Part of the surface of this DUF2147 domain-containing protein poses a mixed chemical problem. Greasy side chains line its beta strands, while lysines, arginines and a few acids stand close by. A binder has to cover the oily parts while leaving each charged or polar group with either a partner or access to water.

The target sequence: MKISRLAIVSALLPTLAGLSAAAGEIDGNWARGDGKAKVVIAPCGEKICATNTWIKPGTPKEKTGDRLIMDIKQSEAGSYSGTAFDPQRDKSYKITVTVAGNNMTTKGCIVAGLLCKGISWTRID

The starting design, a minibinder of 67 residues: GQKWEVKIDNEEEYEELKKEYERLLEKKKQGKLSPPDPFLGLDEEEVAKVLKEALKEYKKRQKKKNQ

Co-folded model of the target and the binder:
């Protein structure tokens, strides 16, 4: 009898935490299309963080451990938009993220949307 | 895969982007260009190059219209 009560209490607590952190298809490990960076994307509180897990040796000004903090919401299946904050540079910009299976495109814009850069990513297991 | 998109459809947009280009040139003179961000790779040296080419192309198009 005592063993069954302990199992019930433990199951409830992990379930609540998992529900609040469901970022879905954007989560996981991604390789940047230029072959110079890999990141892990995961929930970080109510936001979503991308953290450099590997930077190709000799790549200037990028380091493992650097992160981007995204305040984004899903607008439709596989599409997210909002703002991104780069604490290494103290900069914010508009960001759109599109995920289609093992492919992701990120688009960051500055100067009121007049200048944008799109980057392709491939999922890593 | 990296793709740049620059929108210049009128003189107002040209002037906004020219202001950003001139700001980056001043930062470069002071040795203060920001490094690339980890996720989007927005290297300010690369941004300045892209802006220089886009501003030049716009002025080239305007000269053809005035001929």
């Amino acid at each position: 009898m005592k063993i069954s009560r302990l199992a019930i209490v433990s199951a409830l607590l992990p379930t609540l935490a998992g529900l609040s952190a469901a970022a879905g298809e954007i989560d996981g490990n991604w390789a940047r299309g230029d072959g110079k960076a890999k990141v892990v994307i995961a929930p970080c509180g109510e936001k979503i963080c991308a953290t450099n897990t590997w930077i190709k040796p000799g790549t200037p000004k990028e380091k493992t451990g650097d992160r981007l903090i995204m305040d984004i919401k899903q607008s439709e299946a596989g599409s997210y938009s909002g703002t991104a904050f780069d604490p290494q540079r103290d900069k914010s910009y508009k960001i759109t993220v599109t995920v289609a299976g093992n492919n992701m495109t990120t688009k960051g814009c500055i100067v009121a949307g007049l200048l944008c850069k799109g980057i392709s990513w491939t999922r890593i297991d | 895969g990296q793709k740049w998109e620059v929108k210049i459809d009128n003189e107002e947009e040209y002037e906004e982007l020219k202001k950003e280009y001139e700001r980056l040139l001043e930062k470069k003179k002071q040795g203060k260009l920001s490094p690339p961000d980890p996720f989007l790779g927005l290297d300010e040296e690369e941004v300045a190059k892209v802006l220089k080419e886009a501003l030049k192309e716009y002025k080239k198009r305007q000269k053809k219209k005035n001929q």

The binder pairs its opening strand with a target strand and lays the long loop between its two helices across the site. Every structure and outcome here comes from computation, with nothing measured at the bench. Mutations are always in the binder, and each mutant is built from, and compared with, the best design so far.

## Glu5Asp and Glu13Arg

On the binder's strand, Glu5 forms a salt bridge with target Lys107, while Glu13 in the first helix touches target Leu114. Does the Glu5Asp, Glu13Arg mutant outperform the starting design? No, it is predicted to bind less well.

Asp5 keeps its backbone hydrogen bond to target Cys116 but loses the bridge, and Arg13 still meets Leu114. The lost bridge need not be the cause, since replacing Glu13 may carry its own cost.

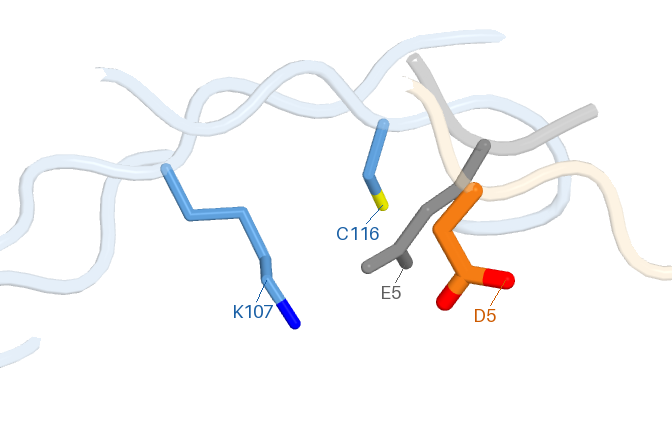
Glu5Asp beside target Lys107 and Cys116, with the old side chain gray, the new one orange and target residues blue. Throughout, dashed lines are the polar contacts of just the one model drawn; the text follows the consensus of the predictions, so the two can differ.

## Phe39Tyr and Leu51Tyr

The binder's loop sinks Phe39 into a hydrophobic pocket that includes target Ala50, Leu68, Met70 and Trp121. Leu51, in the second helix, rests against target Leu115. If we make Phe39Tyr and Leu51Tyr, do we lose affinity? Yes, predicted affinity falls sharply.

Tyr39 gives up most of the pocket and hydrogen-bonds to target Asn52, probably because its hydroxyl is costly to bury. Tyr51 spreads onto target Ile110 and Val111, and its bulk may also hurt.

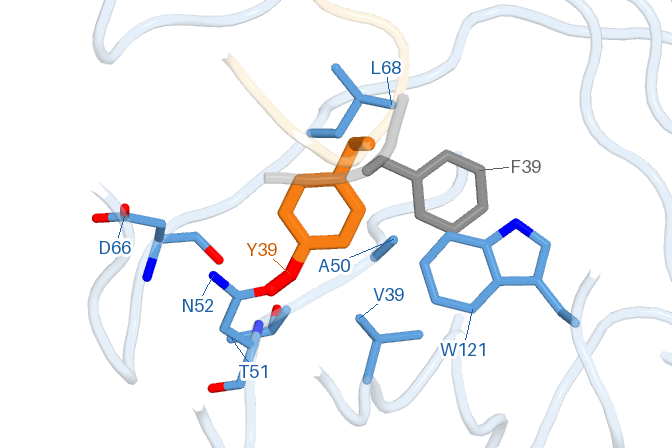
Phe39Tyr among target Ala50, Asn52, Leu68 and Trp121.

## Glu13Asp and Glu44His

Binder Glu13 lies against target Leu114, and Glu44 in the second helix pairs with target Lys91. Is there any binding penalty from Glu13Asp with Glu44His? Yes, the model predicts one.

Asp13 still reaches Leu114, while His44 trades the salt bridge for contact with target Arg89. Either the missing charge pair or aspartate's poorer fit in a helix could be responsible.

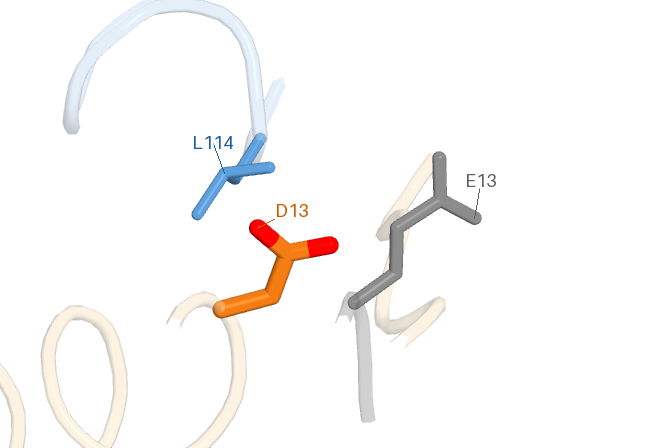
Glu13Asp next to target Leu114.

## Lys3Glu and Glu12Ser

Binder Lys3 makes a backbone hydrogen bond with target Gly118, and Glu12 in the first helix has no lasting target contact. Is the effect of Lys3Glu and Glu12Ser on affinity positive, negative or null? Essentially null, by prediction.

Glu3 keeps the bond and Ser12 stays clear of the target. Strand pairing uses main-chain atoms, which probably explains why a charge reversal passes.

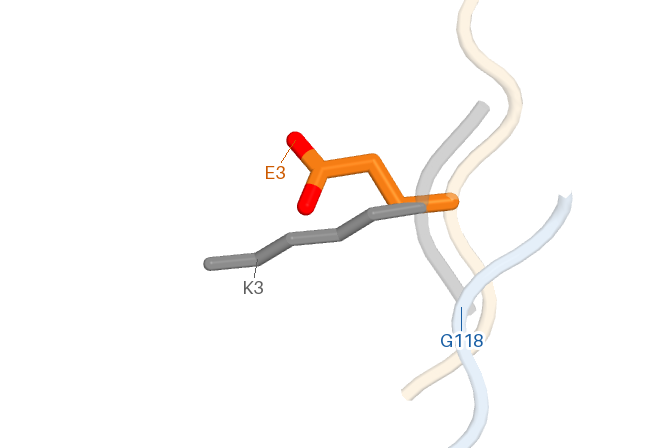
Lys3Glu alongside target Gly118.

## Ser34Asn and Leu40Val

In the binder's loop, Ser34 hydrogen-bonds to target Lys91, and Leu40 sits against target Tyr93, Ile95 and Gly108. Is Ser34Asn with Leu40Val harmful or helpful? Helpful, apparently: predicted binding improves, and both mutations are carried forward.

Asn34 now leans on target Arg89, Val40 only brushes its surroundings, and binder Asp37 gains contact with target Asp86. The loop may be settling more comfortably, though neither mutation can take the credit alone.

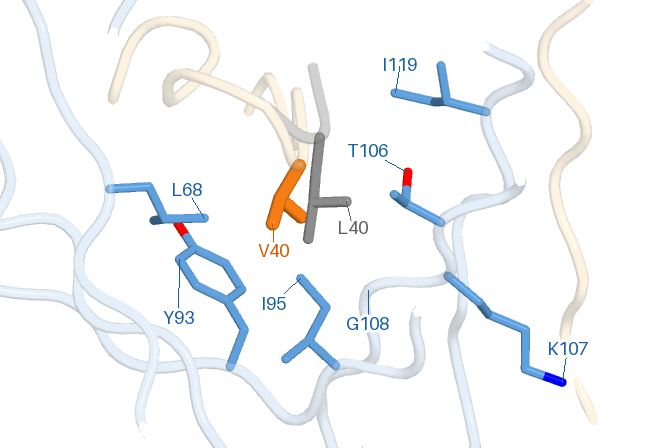
Leu40Val among target Leu68, Tyr93, Ile95 and Gly108.

## Glu5Arg and Pro38Lys

Binder Glu5 pairs with target Lys107, and the loop's Pro38 touches target Asp66 and Arg67. Should Glu5Arg with Pro38Lys be a priority when choosing binders to make? No, move it down the list, because predicted binding drops steeply.

Arg5 puts a positive charge beside Lys107. Lys38 gains a backbone hydrogen bond to target Arg32, but proline's contacts disappear, along with others in the loop. Repulsion and a looser loop are both plausible causes.

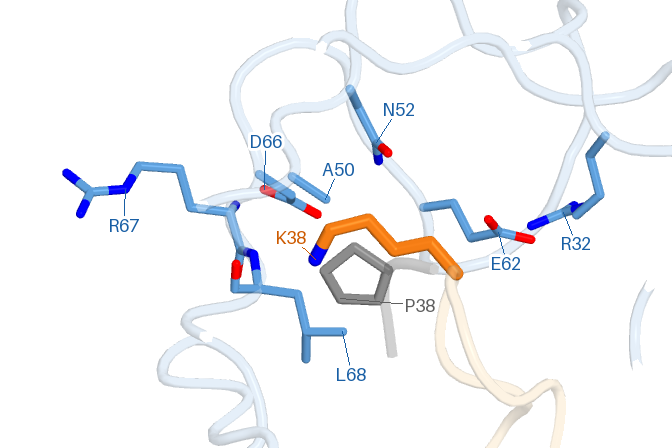
Pro38Lys near target Arg32, Asp66 and Arg67.

## Glu5Gln and Leu51Pro

Binder Glu5 holds target Lys107 and Cys116, while Leu51 covers target Leu115. Does the Glu5Gln, Leu51Pro mutant outperform the best design so far? No, its predicted binding is far worse.

The model cannot place this binder reliably, so there are no new contacts to read. Proline lacks the backbone NH that a helix relies on, making a disrupted second helix a reasonable suspect.

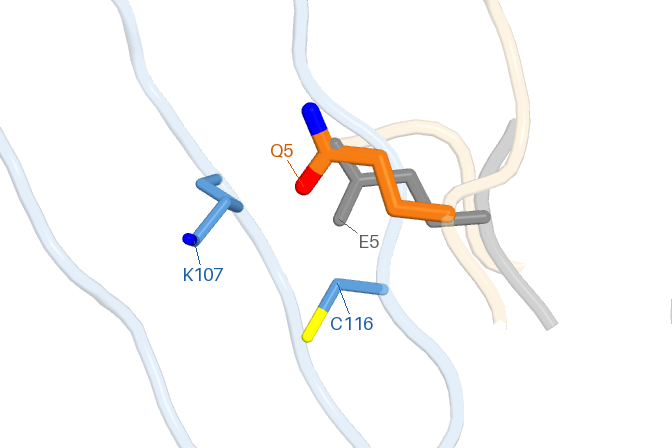
The site of Glu5Gln, with target Lys107 and Cys116.

## Lys3His and Phe39Leu

Binder Lys3 pairs with the backbone of target Gly118, and Phe39 fills the hydrophobic pocket. Any binding penalty from Lys3His and Phe39Leu? None; the prediction is a bonus, and both join the best design so far.

His3 keeps the pairing and nestles against Gly118. Leu39 touches less of the pocket but retains target Ala50, Leu68, Met70 and Trp121, adding a backbone hydrogen bond to target Thr106. A smaller hydrophobe may seat the loop better, although His3 could contribute too.

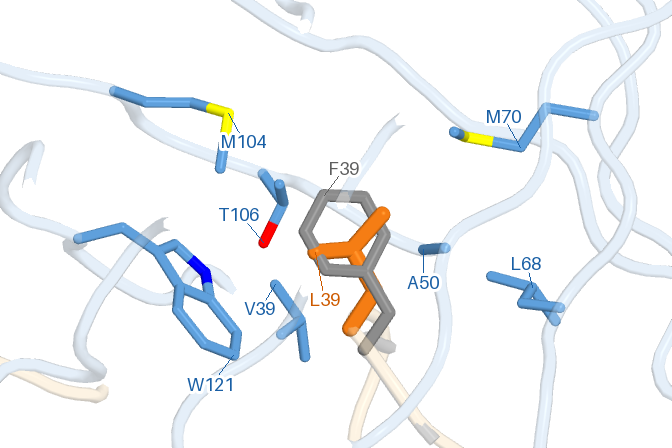
Phe39Leu among target Ala50, Leu68, Met70, Thr106 and Trp121.

## Glu5Gln and Glu16Gln

Binder Glu5 still bridges to target Lys107, and Glu16 in the first helix grazes target Val111 and Leu114. Is the effect of Glu5Gln with Glu16Gln positive, negative or null? Null, with computed affinity about the same.

Gln5 loses the bridge but keeps its backbone bond, and Gln16 settles against Leu114. The bridge therefore looks dispensable, which points to Leu51Pro as the trouble in the earlier Glu5Gln mutant.

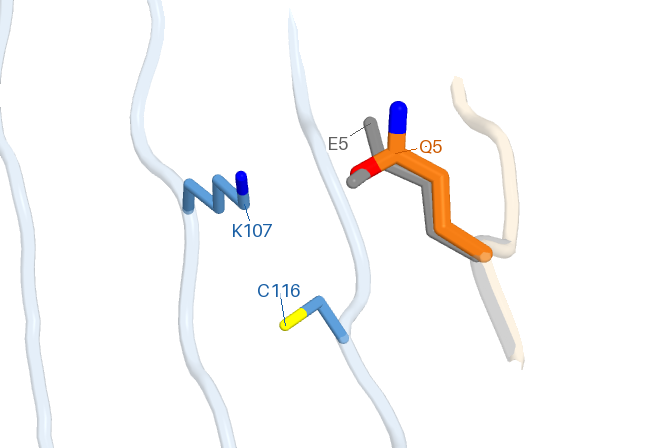
Glu5Gln beside target Lys107 and Cys116.

## Trp4Met and Val40Trp

On the binder's strand, Trp4 lies over target Leu115 and Lys117, while the loop's Val40 meets target Ile95 and Gly108. If we make Trp4Met and Val40Trp, do we lose affinity? Yes, the predicted loss is large.

Met4 keeps the same neighbors. Trp40 reaches target Tyr93 and Ile110 and hydrogen-bonds to the target backbone, but binder Leu39 and Leu42 lose some contact. The big ring may crowd the loop, or Met4 may cover its patch less well. Extra contacts alone guarantee nothing.

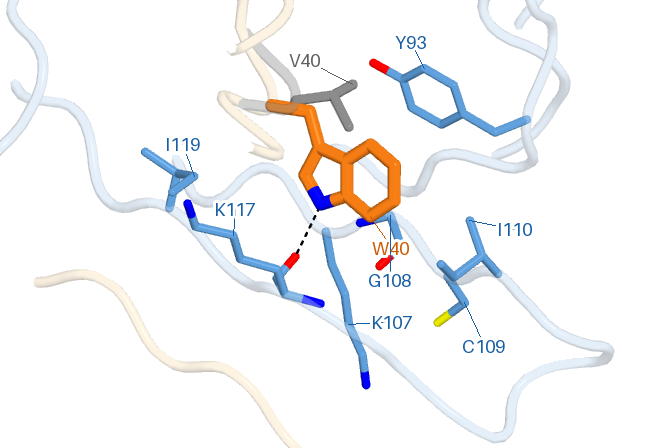
Val40Trp near target Tyr93, Gly108, Ile110 and Lys117.

## Gly41His and Leu42Ile

Further along the binder's loop, Gly41 offers only a backbone hydrogen bond to target Lys117, and Leu42 touches target Tyr93. Is Gly41His with Leu42Ile harmful or helpful? Helpful to predicted binding, so both are kept.

His41 retains that bond, adds hydrogen bonds to target Arg32, Glu62 and Lys117, and touches target Ile119. Ile42 extends to target Gly108 and Lys117. Histidine can both donate and accept hydrogen bonds, which probably suits these mixed charges, though this mutant cannot separate the two mutations.

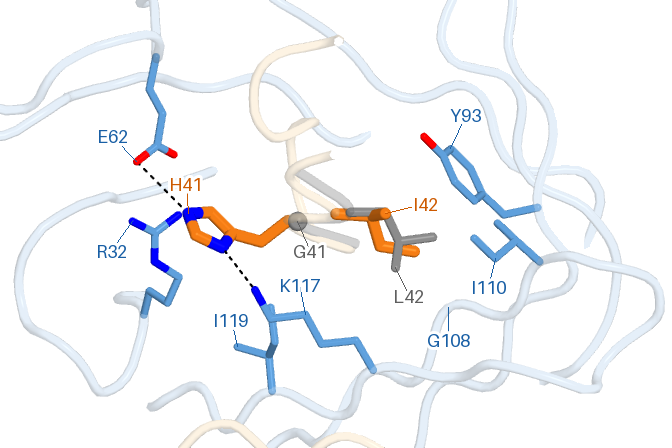
Gly41His and Leu42Ile with target Arg32, Glu62, Tyr93 and Lys117.

## Glu16Ile and Pro35Gly

Binder Glu16 now rests on target Val111 and Leu114, and the loop's Pro35 on target Lys61 and Arg89. Does Glu16Ile with Pro35Gly deserve priority? Not particularly, as predicted binding is about unchanged.

Ile16 keeps Leu114. Gly35 loses the ring's contacts but preserves a backbone hydrogen bond to Arg89, suggesting that the side chain adds little here.

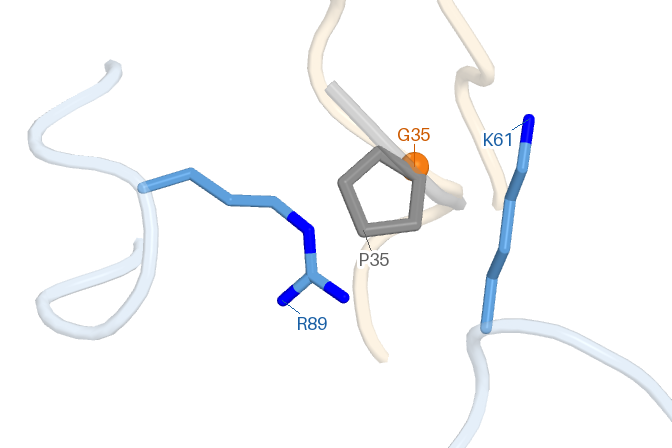
Pro35Gly beside target Lys61 and Arg89.

## Asp37Pro and Ile42Leu

In the binder's loop, Asp37 hydrogen-bonds to target Tyr93 but sits near the like charge of target Asp86. Ile42 touches target Tyr93, Gly108 and Lys117. Does the Asp37Pro, Ile42Leu mutant outperform the best design so far? No, they are predicted to perform alike.

Pro37 stays against Asp86 and Tyr93, shedding both the hydrogen bond and the repulsion, which may cancel. Leu42 keeps Tyr93 and Lys117, and its uneventful return hints that His41 supplies most of the earlier gain.

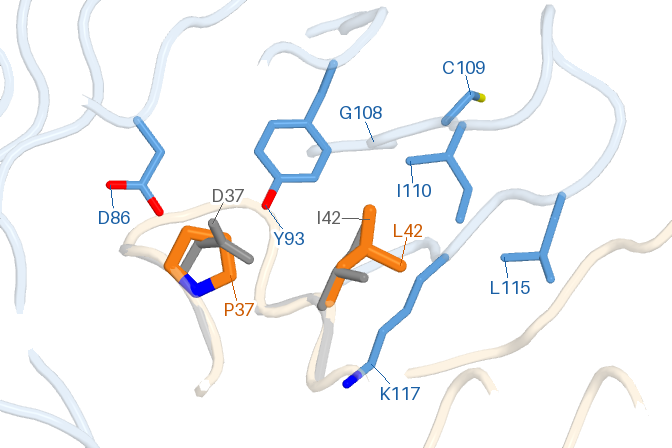
Ile42Leu and Asp37Pro near target Asp86, Tyr93 and Lys117.

## Asp37Ser and Leu39Ile

Binder Asp37 contacts target Asp86, Arg89 and Tyr93, while Leu39 occupies the pocket. If we make Asp37Ser and Leu39Ile, do we lose affinity? No, predicted affinity holds about level.

Ser37 hydrogen-bonds to Asp86 and Tyr93. Ile39 exchanges target Met70 for target Val39 and keeps the backbone bond to target Thr106. The pocket seems content with either branched hydrophobe.

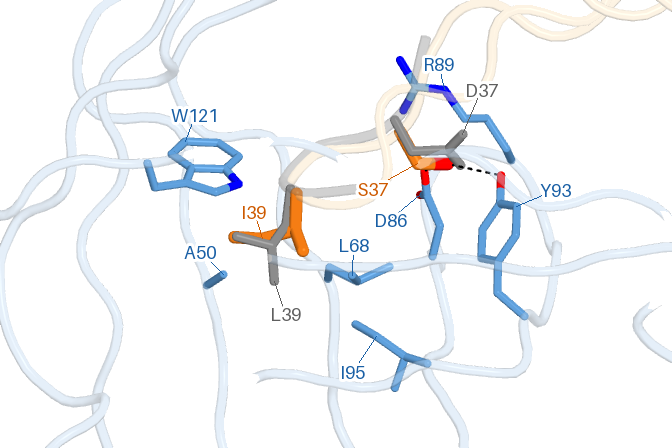
Leu39Ile and Asp37Ser with target Leu68, Asp86, Tyr93 and Trp121.

## Leu39Asp and Glu44Met

Binder Leu39 is tucked against target Leu68, Met70 and Trp121, whereas Glu44 now only skims target Lys91. Any binding penalty from Leu39Asp and Glu44Met? Yes, a heavy one is predicted.

The binder shifts position, and Asp39 abandons the pocket for a salt bridge with target Arg89. Met44 finds no stable partner. The likeliest cause is the cost of burying a charge in oily surroundings.

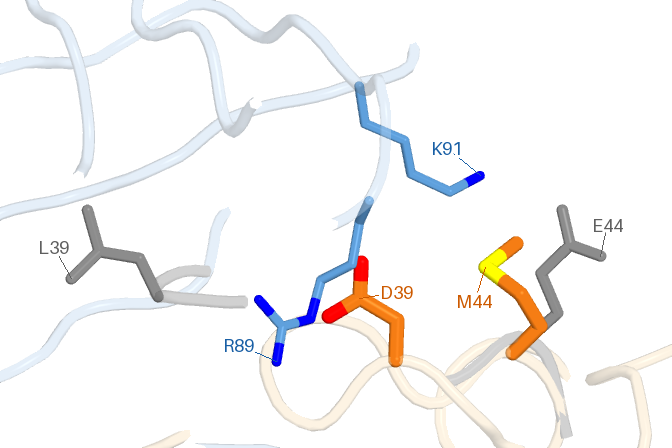
Leu39Asp and Glu44Met with target Arg89 and Lys91, the old binder laid onto the new pose.

## Asp37Pro and Val40Leu

Binder Asp37 borders target Asp86 and Tyr93, and Val40 touches target Leu68, Tyr93, Ile95 and Gly108. Is the effect of Asp37Pro with Val40Leu positive, negative or null? Null, as far as the model can tell.

Pro37 stays beside Asp86 and Tyr93, and Leu40 keeps all of valine's partners, though binder His41 loses its hydrogen bond to target Arg32. Either aliphatic side chain appears to fit position 40.

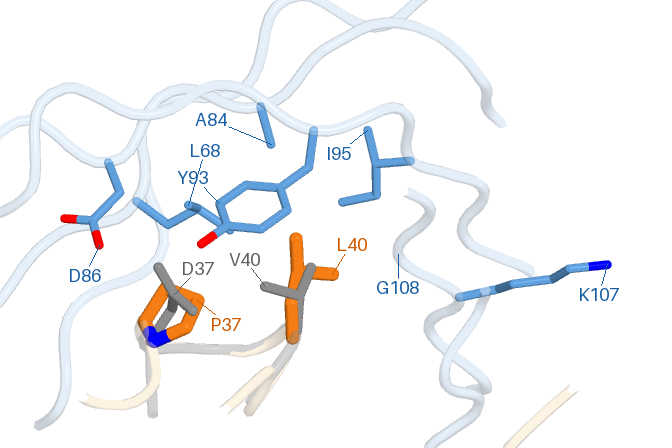
Val40Leu and Asp37Pro among target Leu68, Asp86, Tyr93 and Ile95.

## Glu5Ile and Val47Ala

Binder Glu5 pairs with target Lys107, and Val47 in the second helix covers target Ile110. Is Glu5Ile with Val47Ala harmful or helpful? Very harmful, according to the prediction.

Ile5 keeps only the backbone bond, while Ala47 loses Ile110 and scarcely reaches target Leu115. Since glutamine at position 5 manages without the salt bridge, the cost probably comes from lost hydrophobic contact at 47 or from putting a greasy group beside Lys107.

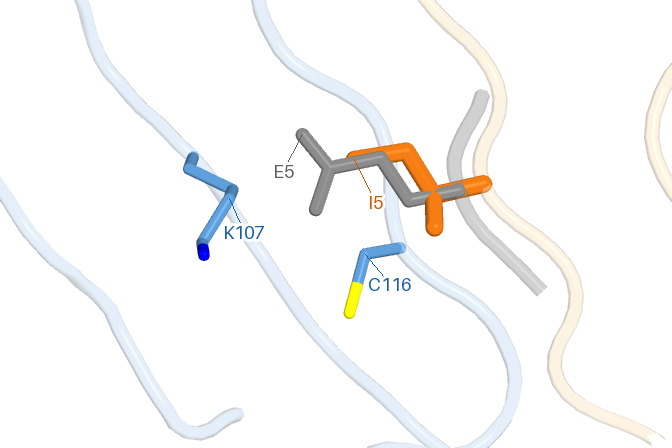
Glu5Ile beside target Lys107 and Cys116.

## Glu46Lys and Leu51Tyr

In the binder's second helix, Glu46 forms a salt bridge with target Lys117, and Leu51 meets target Leu115. Should we prioritize Glu46Lys with Leu51Tyr? No, predicted binding falls a long way.

Lys46 loses hold of the target. Tyr51 adds target Val111, while binder Trp4 and Lys7 give up some contact. The broken charge pair may matter, and tyrosine's bulk may disturb the strand, but neither Leu51Tyr mutant isolates that effect.

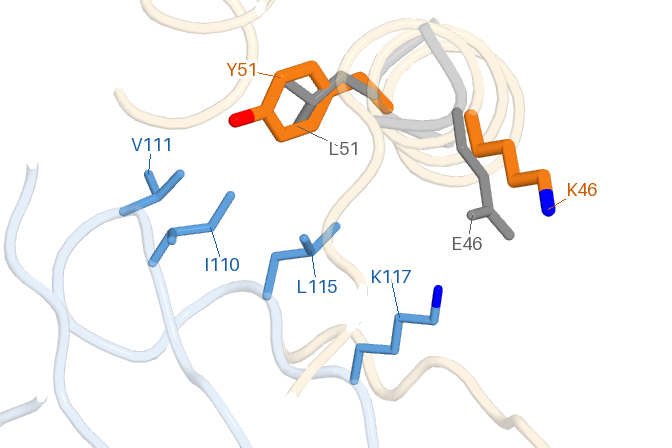
Leu51Tyr and Glu46Lys near target Val111, Leu115 and Lys117.

## What this target wants

The best design overall is the Gly41His, Leu42Ile mutant, which also carries Lys3His, Ser34Asn, Phe39Leu and Leu40Val. It is predicted to bind far better than the start, with a confidently modelled interface.

Its sequence: GQHWEVKIDNEEEYEELKKEYERLLEKKKQGKLNPPDPLVHIDEEEVAKVLKEALKEYKKRQKKKNQ

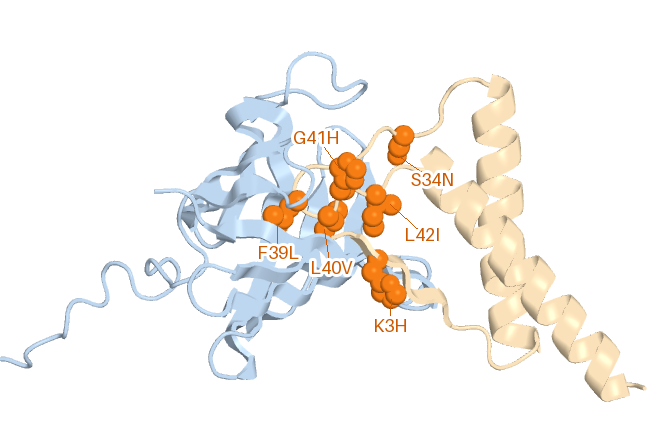
The final complex, with the target pale blue, the binder pale orange and side chains that differ from the start as orange spheres.

The predictions favor a binder loop anchored by a hydrophobe at position 39, with leucine or isoleucine in the pocket around target Leu68 and Trp121. They favor valine or leucine at 40, histidine at 41 to reach target Arg32, Glu62 and Lys117, and isoleucine or leucine at 42 against target Tyr93. Binder positions 3, 12, 16, 35 and 37 appear more forgiving.

Around that loop, the favored designs keep their strand paired with the target backbone, with Trp4 and either glutamate or glutamine at 5. They also retain Glu13, Glu44 and Pro38, with Glu46 facing target Lys117, and Val47 and Leu51 covering target Ile110 and Leu115.

Because the mutations come in pairs, the warnings are inferences. The clearest is against a charge or hydroxyl at binder position 39. The predictions also discourage large rings at 40 or 51, proline in the second helix, a smaller side chain at 47, and positive charges at 5 or 46, where the target already presents lysines.